# Fitting a nanobody to elongation factor 1-beta

An arginine sits beside a patch of leucine and isoleucine on the strands of our target, elongation factor 1-beta from the TACK group of archaea. It puts a positive charge right next to a greasy surface, and the starting nanobody meets both with its CDR2 loop.

Target sequence: MGKVLVLVRLLPEDVETTPETLLERVKEKLPEIYEVLRHQAEPIAFGLQALRMIIAMPEEYIGGTNELEEILSQVQGVSQVDVLNVSRAL

Starting nanobody: QVQLQESGGGLEQPGGSLRLSCATSGVASRPKNMGWYRQAPGKQRELVATFIDDFDPVYADFVEGRFTISRDNAKNTVYLQMNGLRPEDTAVYYCHALARARGVSTPGDYWGQGTQVTVSS

Here is the predicted structure of the unmutated complex.
Amino acid sequence: MGKVLVLVRLLPEDVETTPETLLERVKEKLPEIYEVLRHQAEPIAFGLQALRMIIAMPEEYIGGTNELEEILSQVQGVSQVDVLNVSRAL
Amino acid sequence: QVQLQESGGGLEQPGGSLRLSCATSGVASRPKNMGWYRQAPGKQRELVATFIDDFDPVYADFVEGRFTISRDNAKNTVYLQMNGLRPEDTAVYYCHALARARGVSTPGDYWGQGTQVTVSS
Repeated sequence: MGKVLVLVRLLPEDVETTPETLLERVKEKLPEIYEVLRHQAEPIAFGLQALRMIIAMPEEYIGGTNELEEILSQVQGVSQVDVLNVSRAL
Repeated sequence: QVQLQESGGGLEQPGGSLRLSCATSGVASRPKNMGWYRQAPGKQRELVATFIDDFDPVYADFVEGRFTISRDNAKNTVYLQMNGLRPEDTAVYYCHALARARGVSTPGDYWGQGTQVTVSS
């Protein structure tokens, strides 16, 4: 059973929503089939910081990253979800 | 055209060490994702270790601290230091990169030819 590593970026709604806050909310909302392997802050402008994450998910998941993107978009404080790349085992 | 050149495989005894190298050529820019996968006979290809963007590398659980991935960005080369080798590490090891070839606007997945690692039982 293979894994897919997804690099995502979450943009916050405002400067008061920090990457640390977003990460806590992500971990509360993500189903167990997703695992956050790495995270880091990305400065954008004027105090805004995005949250970048590497998330592992099962390769056999039919919907690709669509479900992951939907879940992340509903996290409180997220204004935008960008899937930056997807690494697949072949 | 993008090419990945692997080297460093071979035969080793249990507990031994090998160092794999993979050099990249033909890229428009330095690959941000680059790493190692392996495939044993009768098994599916599986991740061993990889760099993704500027994050610390990701290792498969079976590595258990025995392997270390590193890179030399000036040479567009990635390495895998393999210590504490076990017979179950016997496999063909493939280098992988997510890279953009010259004249191509979208990155693609590229694989090396593979290098055999055999650990005697």

Every structure and binding outcome here is a computer prediction, not a measurement. Numbering is sequential along each chain and follows no antibody scheme. All substitutions are in the binder, and each mutant is compared with the parent sequence, the best design up to that point.

Mutant 1. Problem: Would one expect D53Y-style changes in CDR2, here D53->Y/F55->Y, to weaken binding? Solution: Yes, weaker binding is predicted, and the parent sequence stays. Binder D53 forms a salt bridge with target R52 and rests against L7, while binder F55 lies among target L7, R38, H39, Q40, R52 and I54. The mutant has no reliable pose. Losing the charge pair and crowding in a hydroxyl group are both plausible causes.

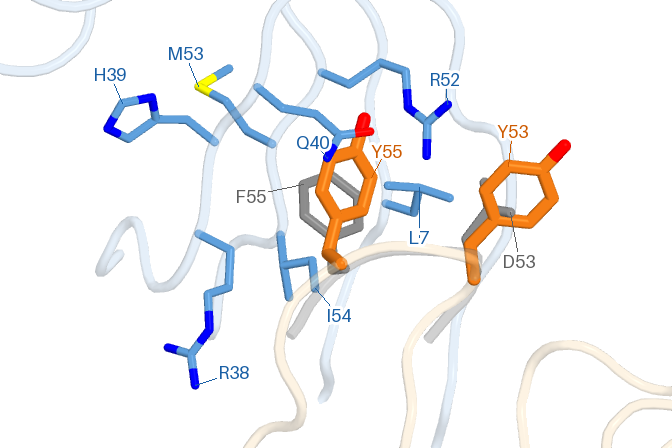
D53->Y/F55->Y is laid onto the parent pose near target L7, R38 and R52, with old side chains gray, new ones orange and target residues blue. Only one of the repeated predictions is pictured each time, with dashes for its possible hydrogen bonds; a bond that most other predictions lack is treated as absent in the text.

Mutant 2. Problem: True or false, F55->M/L98->K binds about as well as the parent sequence? Solution: False. It is predicted to bind far better and becomes the parent sequence. In CDR2, M55 keeps the phenylalanine's neighbours and also reaches target M53, perhaps because a flexible chain fits more closely than a rigid ring. In CDR3, L98 leans on target N85, whereas K98 hydrogen-bonds to the backbone of target V86. Binder I52 also gains contact with target N85, and binder V58 with target I54. Neither substitution can take the credit alone.

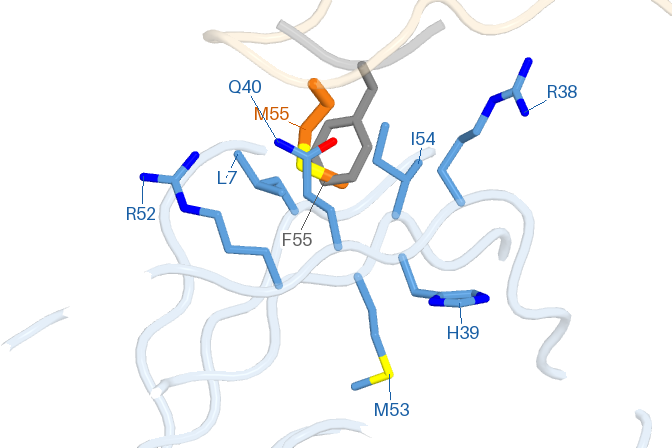
F55->M is shown among target L7, R38, H39, Q40, R52, M53 and I54.

Mutant 3. Problem: Could you say whether K32->Q/S105->P is favourable for binding? Solution: It is predicted to be favourable, and both substitutions carry forward. Position 32 in CDR1 only grazes target N85 before and after, and position 105 in CDR3 makes no lasting contact. Elsewhere, binder K98 gains a hydrogen bond to target N85, while binder D56 stops packing against target R38. Proline may stiffen CDR3, but the direct contacts do not explain the gain.

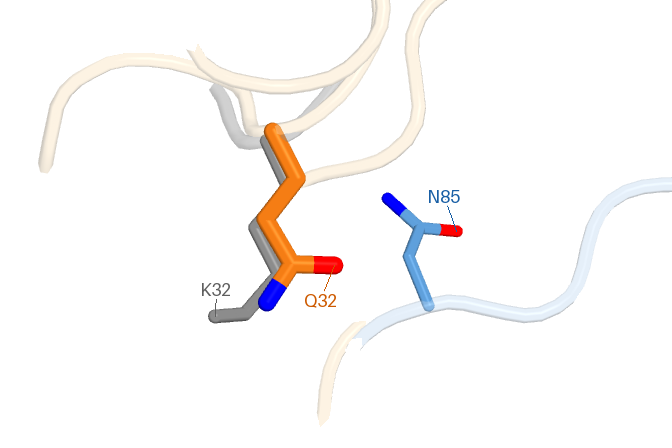
K32->Q is shown beside target N85.

Mutant 4. Problem: Q32->S/M55->Y, keep or toss? Solution: Toss, since predicted binding is far worse. Binder Q32 only brushes target N85, but M55 is nestled between target L7, R38, R52 and their neighbours. No dependable pose emerges. Phenylalanine fits here in the starting design, so tyrosine's hydroxyl is a likelier problem than its ring, although the serine may contribute.

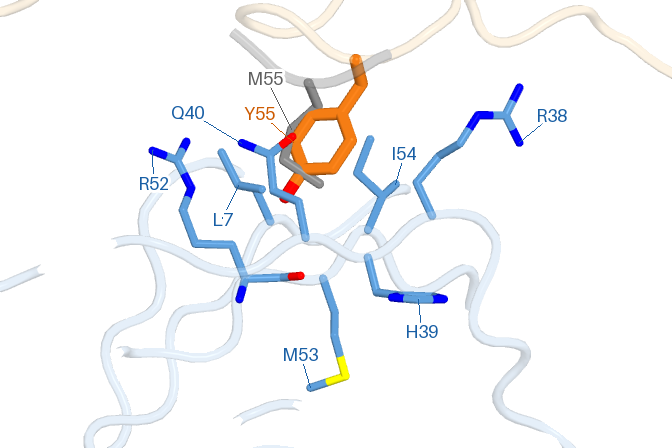
M55->Y is shown with target L7, R38, Q40, R52 and I54.

Mutant 5. Problem: Does M55->H/P57->A cost us any binding? Solution: Yes, the predicted loss is large. In the parent sequence, M55 supplies broad packing and P57, also in CDR2, makes a backbone hydrogen bond to target R38. The mutant cannot be placed with confidence. Histidine may be too polar and rigid for the methionine's niche, and alanine may loosen a loop that proline holds in shape.

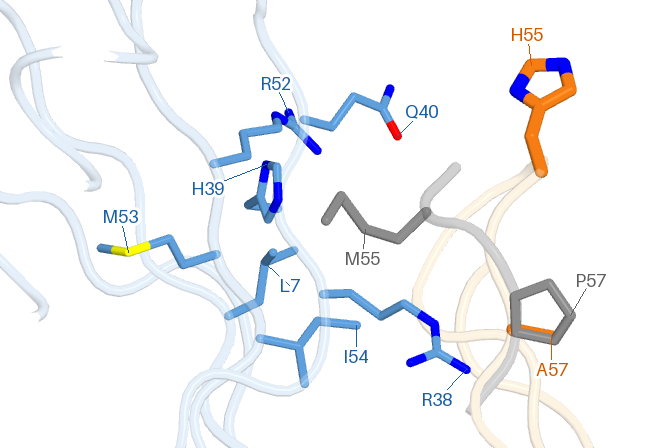
M55->H/P57->A is laid onto the parent pose near target L7, R38, R52 and I54.

Mutant 6. Problem: Any binding penalty from I52->M/M55->Q? Solution: Yes, a heavy one is predicted. Binder I52, in CDR2, sits against target L5, L7, I54 and N85, next to the patch under M55. With no trustworthy pose, the cause is an inference. Glutamine has roughly methionine's length but brings a polar amide into the packing, while methionine at 52 gives up isoleucine's compact, branched shape.

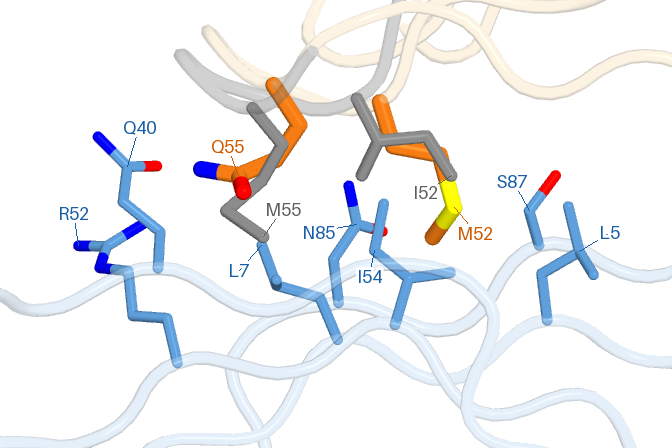
I52->M/M55->Q is shown with target L5, L7, Q40, R52, I54 and N85.

Mutant 7. Problem: Would one expect D54->K/P57->G to bind less well than the parent sequence? Solution: Yes, binding is predicted to weaken. In CDR2, position 54 only skims target Q40 as either residue, and G57 preserves the backbone hydrogen bond to target R38. Binder D56 gains a salt bridge to that arginine, but hydrogen bonds vanish between binder L47 and target A89, and between binder K98 and target N85. A positive charge near target R52, or a floppier loop, may shift the fit.

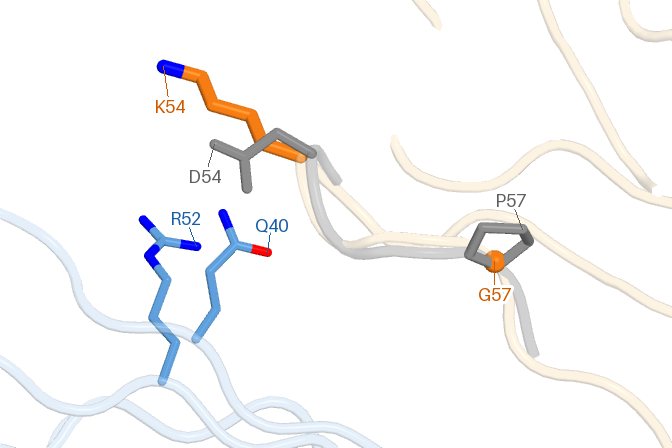
D54->K/P57->G is shown near target Q40 and R52.

Mutant 8. Problem: True or false, M55->S/Y59->W leaves binding about the same? Solution: False, as computed binding is far worse. Binder Y59, in CDR2, has only glancing contact with target R38, and the mutant finds no convincing pose. Serine is probably too short and polar to replace the packing of M55, though the bulky tryptophan could also interfere.

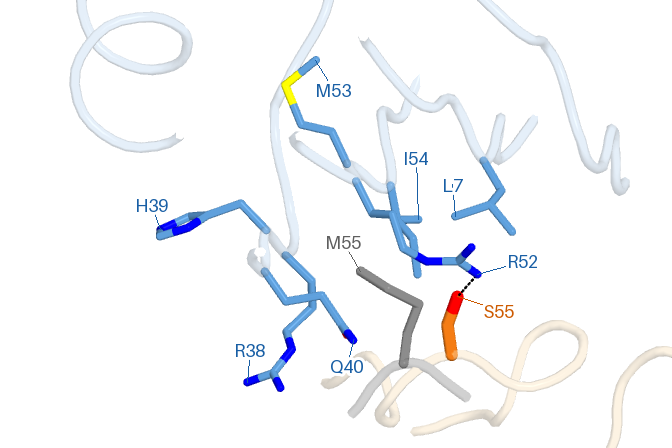
M55->S is shown among target L7, R38, Q40, R52 and I54.

Mutant 9. Problem: Is Q32->N/M55->T a favourable change? Solution: No, it is predicted to be strongly unfavourable. Asparagine shortens a side chain that hardly reaches target N85, while threonine puts a short, branched, polar group where methionine stretches across the target's strands. The new contacts are uncertain, but lost packing at 55 seems the likelier cause.

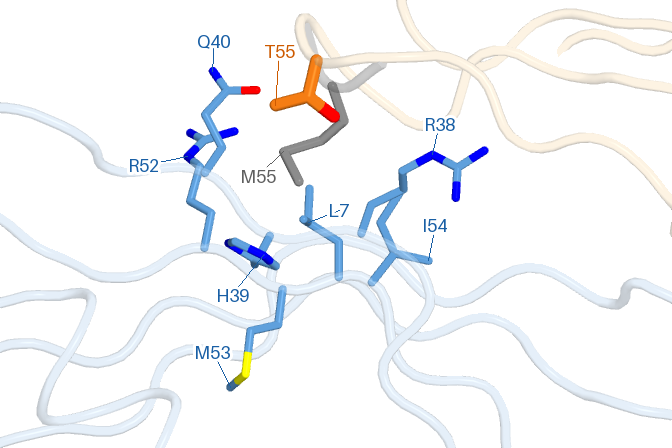
M55->T is laid onto the parent pose among target L7, R38, Q40, R52 and I54.

Mutant 10. Problem: A101->G/T106->P, keep or toss? Solution: Keep. Predicted binding improves, and this becomes the parent sequence. Neither CDR3 position holds a steady contact before or after. However, binder Q32 now packs against target N85 and hydrogen-bonds to it and to the backbone of L84, while binder K98 loses its hydrogen bonds to target N85 and V86. Glycine and proline alter a backbone's preferred shapes, so a reshaped CDR3 may let CDR1 settle closer.

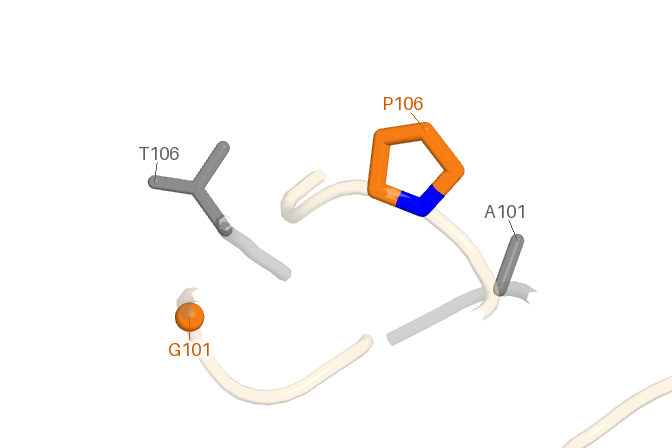
A101->G/T106->P is shown with the old binder laid onto the new pose and no target residue close enough to draw.

Mutant 11. Problem: Does N33->Y/V58->F cost us anything? Solution: Yes, a great deal of predicted binding. Binder N33, in CDR1, hydrogen-bonds to target N85 and S87, and V58, in CDR2, rests on target L5 and I54. The mutant has no reliable pose. Tyrosine probably cannot reproduce the small amide's bonding geometry, and phenylalanine may be too large for the valine's space.

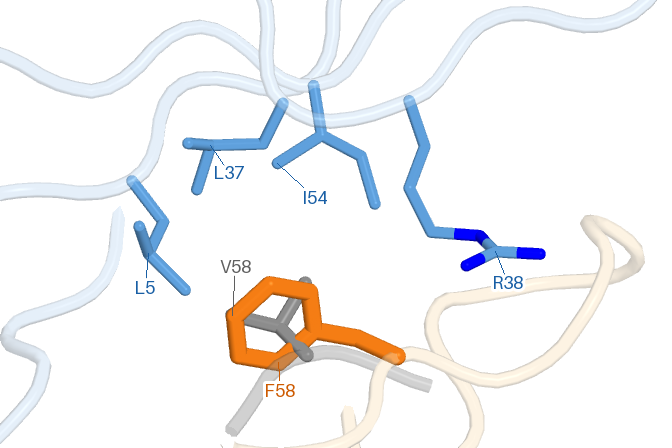
V58->F is shown with target L5, L37, R38 and I54.

Mutant 12. Problem: Any binding penalty from P57->G/V58->N? Solution: Yes, a large one in the prediction. The parent's backbone bond to target R38 and its packing against L5 and I54 give way to an uncertain pose. Glycine keeps that bond in mutant 7, so suspicion leans toward asparagine, a polar group facing a greasy patch. The two mutants have different parents, though, which limits the comparison.

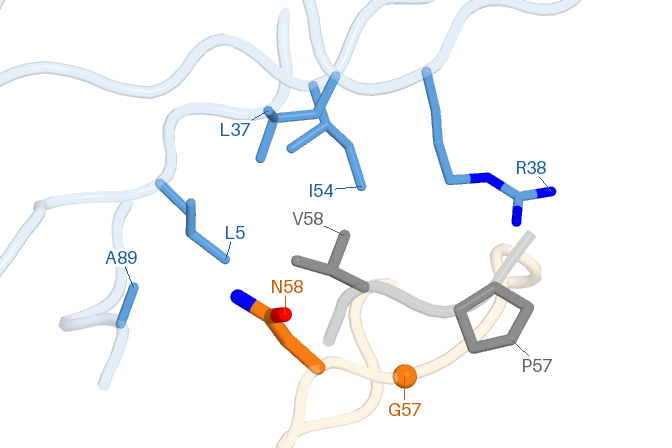
P57->G/V58->N is shown with target L5, L37, R38, I54 and A89.

Mutant 13. Problem: Would one expect D53->Q/D56->F to bind less well than the parent sequence? Solution: Yes, much weaker binding is expected. Binder D53 pairs with target R52, whereas its CDR2 neighbour D56 only brushes target R38 and I54. No clear pose results. Neutral glutamine cannot form the salt bridge, which may explain the loss, but phenylalanine could also distort the loop.

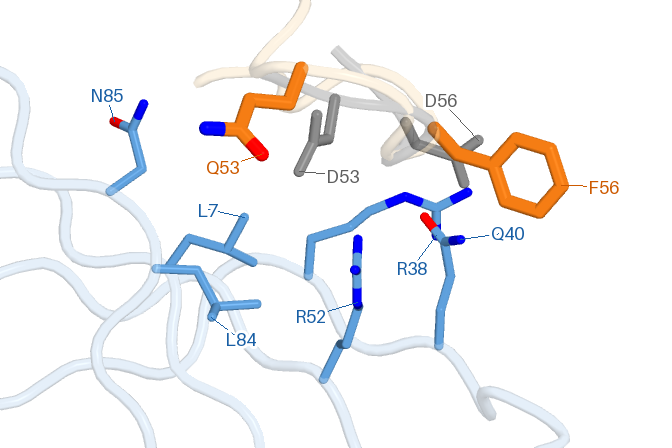
D53->Q/D56->F is shown with target L7, R38, Q40 and R52.

Mutant 14. Problem: True or false, D53->K/D56->P and the parent sequence bind about equally? Solution: False, the mutant is predicted to bind far worse. The acidic partner of target R52 becomes a positive residue that would likely repel it, and proline restricts the backbone at the lightly engaged position 56. Either could account for the lack of a settled pose.

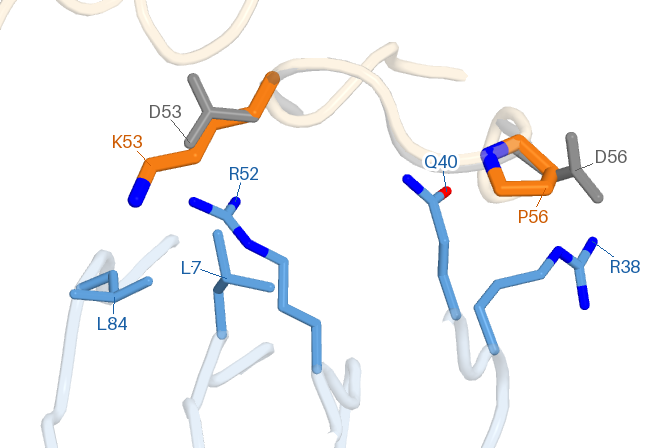
D53->K/D56->P is laid onto the parent pose near target L7, R38, Q40 and R52.

Mutant 15. Problem: Could you say whether D56->T/P57->S is favourable? Solution: It is not, as modelled binding falls sharply. The parent residues offer only light contact at 56 and a backbone bond from 57 to target R38, and the mutant cannot be placed reliably. Those contacts hardly explain so large a loss, which suggests that aspartate, proline or both help shape CDR2.

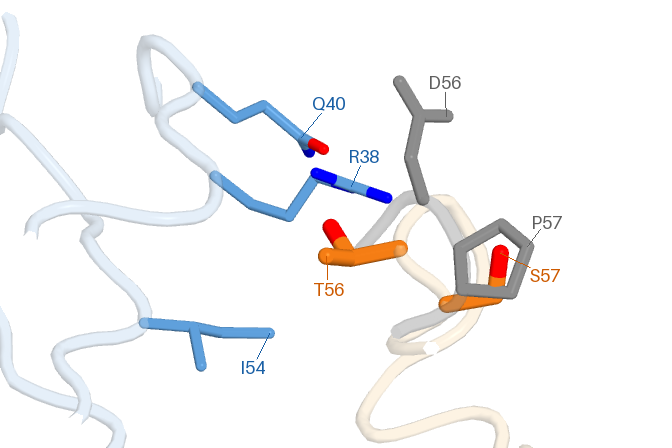
D56->T/P57->S is laid onto the parent pose near target R38, Q40 and I54.

Mutant 16. Problem: I52->T/P57->F, keep or toss? Solution: Toss, because predicted binding drops steeply. Threonine offers less greasy surface than binder I52 presents to target L5, L7 and I54, and phenylalanine replaces proline's constraint with bulk near target R38. Both are plausible causes, and there is no dependable pose to help separate them.

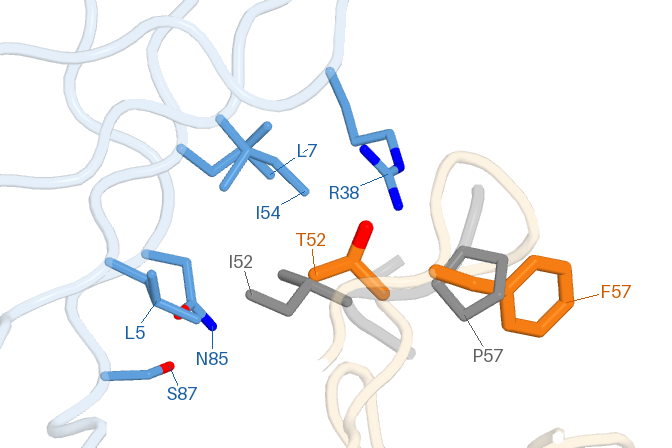
I52->T/P57->F is laid onto the parent pose near target L5, L7, R38, I54 and N85.

Mutant 17. Problem: Does T50->S/V58->P cost us any binding? Solution: Yes, the computed loss is large, and the parent sequence stays. In CDR2, S50 loses the threonine's faint touch on target L5, while P58 keeps target I54 but trades L5 for L37. Binder I52 loses target L7, and binder Q32 its hydrogen bond to target N85. The framework gains contacts, including R45 against target L90, but these apparently cannot offset a poorer fit on the leucine patch.

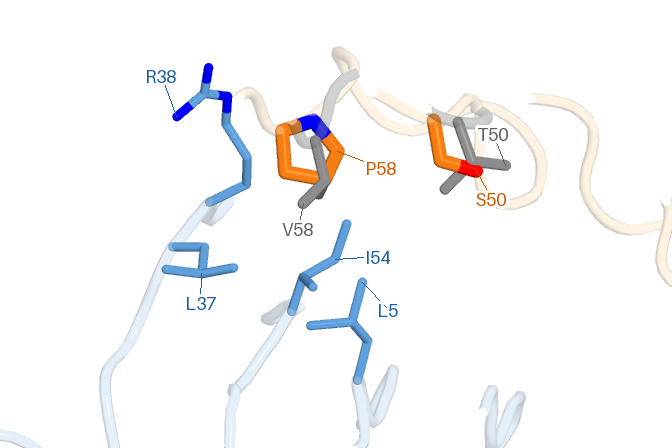
T50->S/V58->P is shown with target L5, L37, R38 and I54.

The best design overall is mutant 10, which carries K32->Q/F55->M/L98->K/A101->G/S105->P/T106->P and is predicted to bind far better than the starting nanobody.

Final sequence: QVQLQESGGGLEQPGGSLRLSCATSGVASRPQNMGWYRQAPGKQRELVATFIDDMDPVYADFVEGRFTISRDNAKNTVYLQMNGLRPEDTAVYYCHAKARGRGVPPPGDYWGQGTQVTVSS

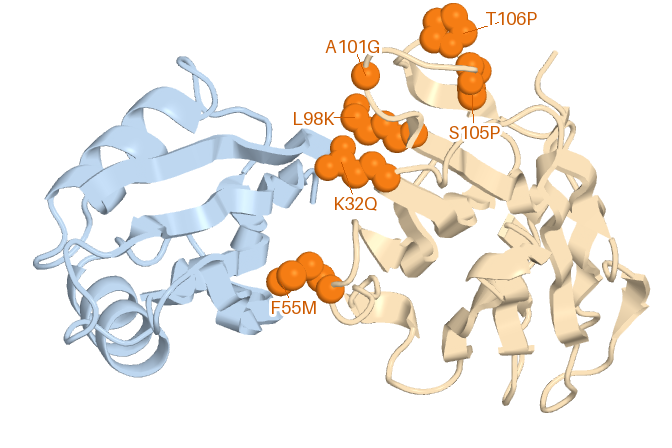
The whole final complex is shown with the target pale blue, the binder pale orange and the side chains that differ from the start as orange spheres.

So what does this target want? The predictions favour a binder whose CDR2 covers target L5, L7 and I54 with well-fitted hydrophobic side chains: isoleucine at 52, flexible methionine at 55 and small valine at 58. Beside them they favour acids at binder 53 and 54, both paired with target R52 in the final model, and proline at 57, whose backbone bonds to target R38. In CDR1, the amides Q32 and N33 suit target N85, S87 and the backbone of L84, while framework Y37, Q44 and L47 hold the target's tail from R88 to L90. CDR3 appears to help indirectly, through its shape.

Because the substitutions come in pairs, advice on any single position remains an inference. With that caution, the predictions argue against polar side chains at binder 55, removing or reversing the charges at 53 and 54, adding bulk at 33 or 58, and disturbing I52 or the stretch from D56 to V58.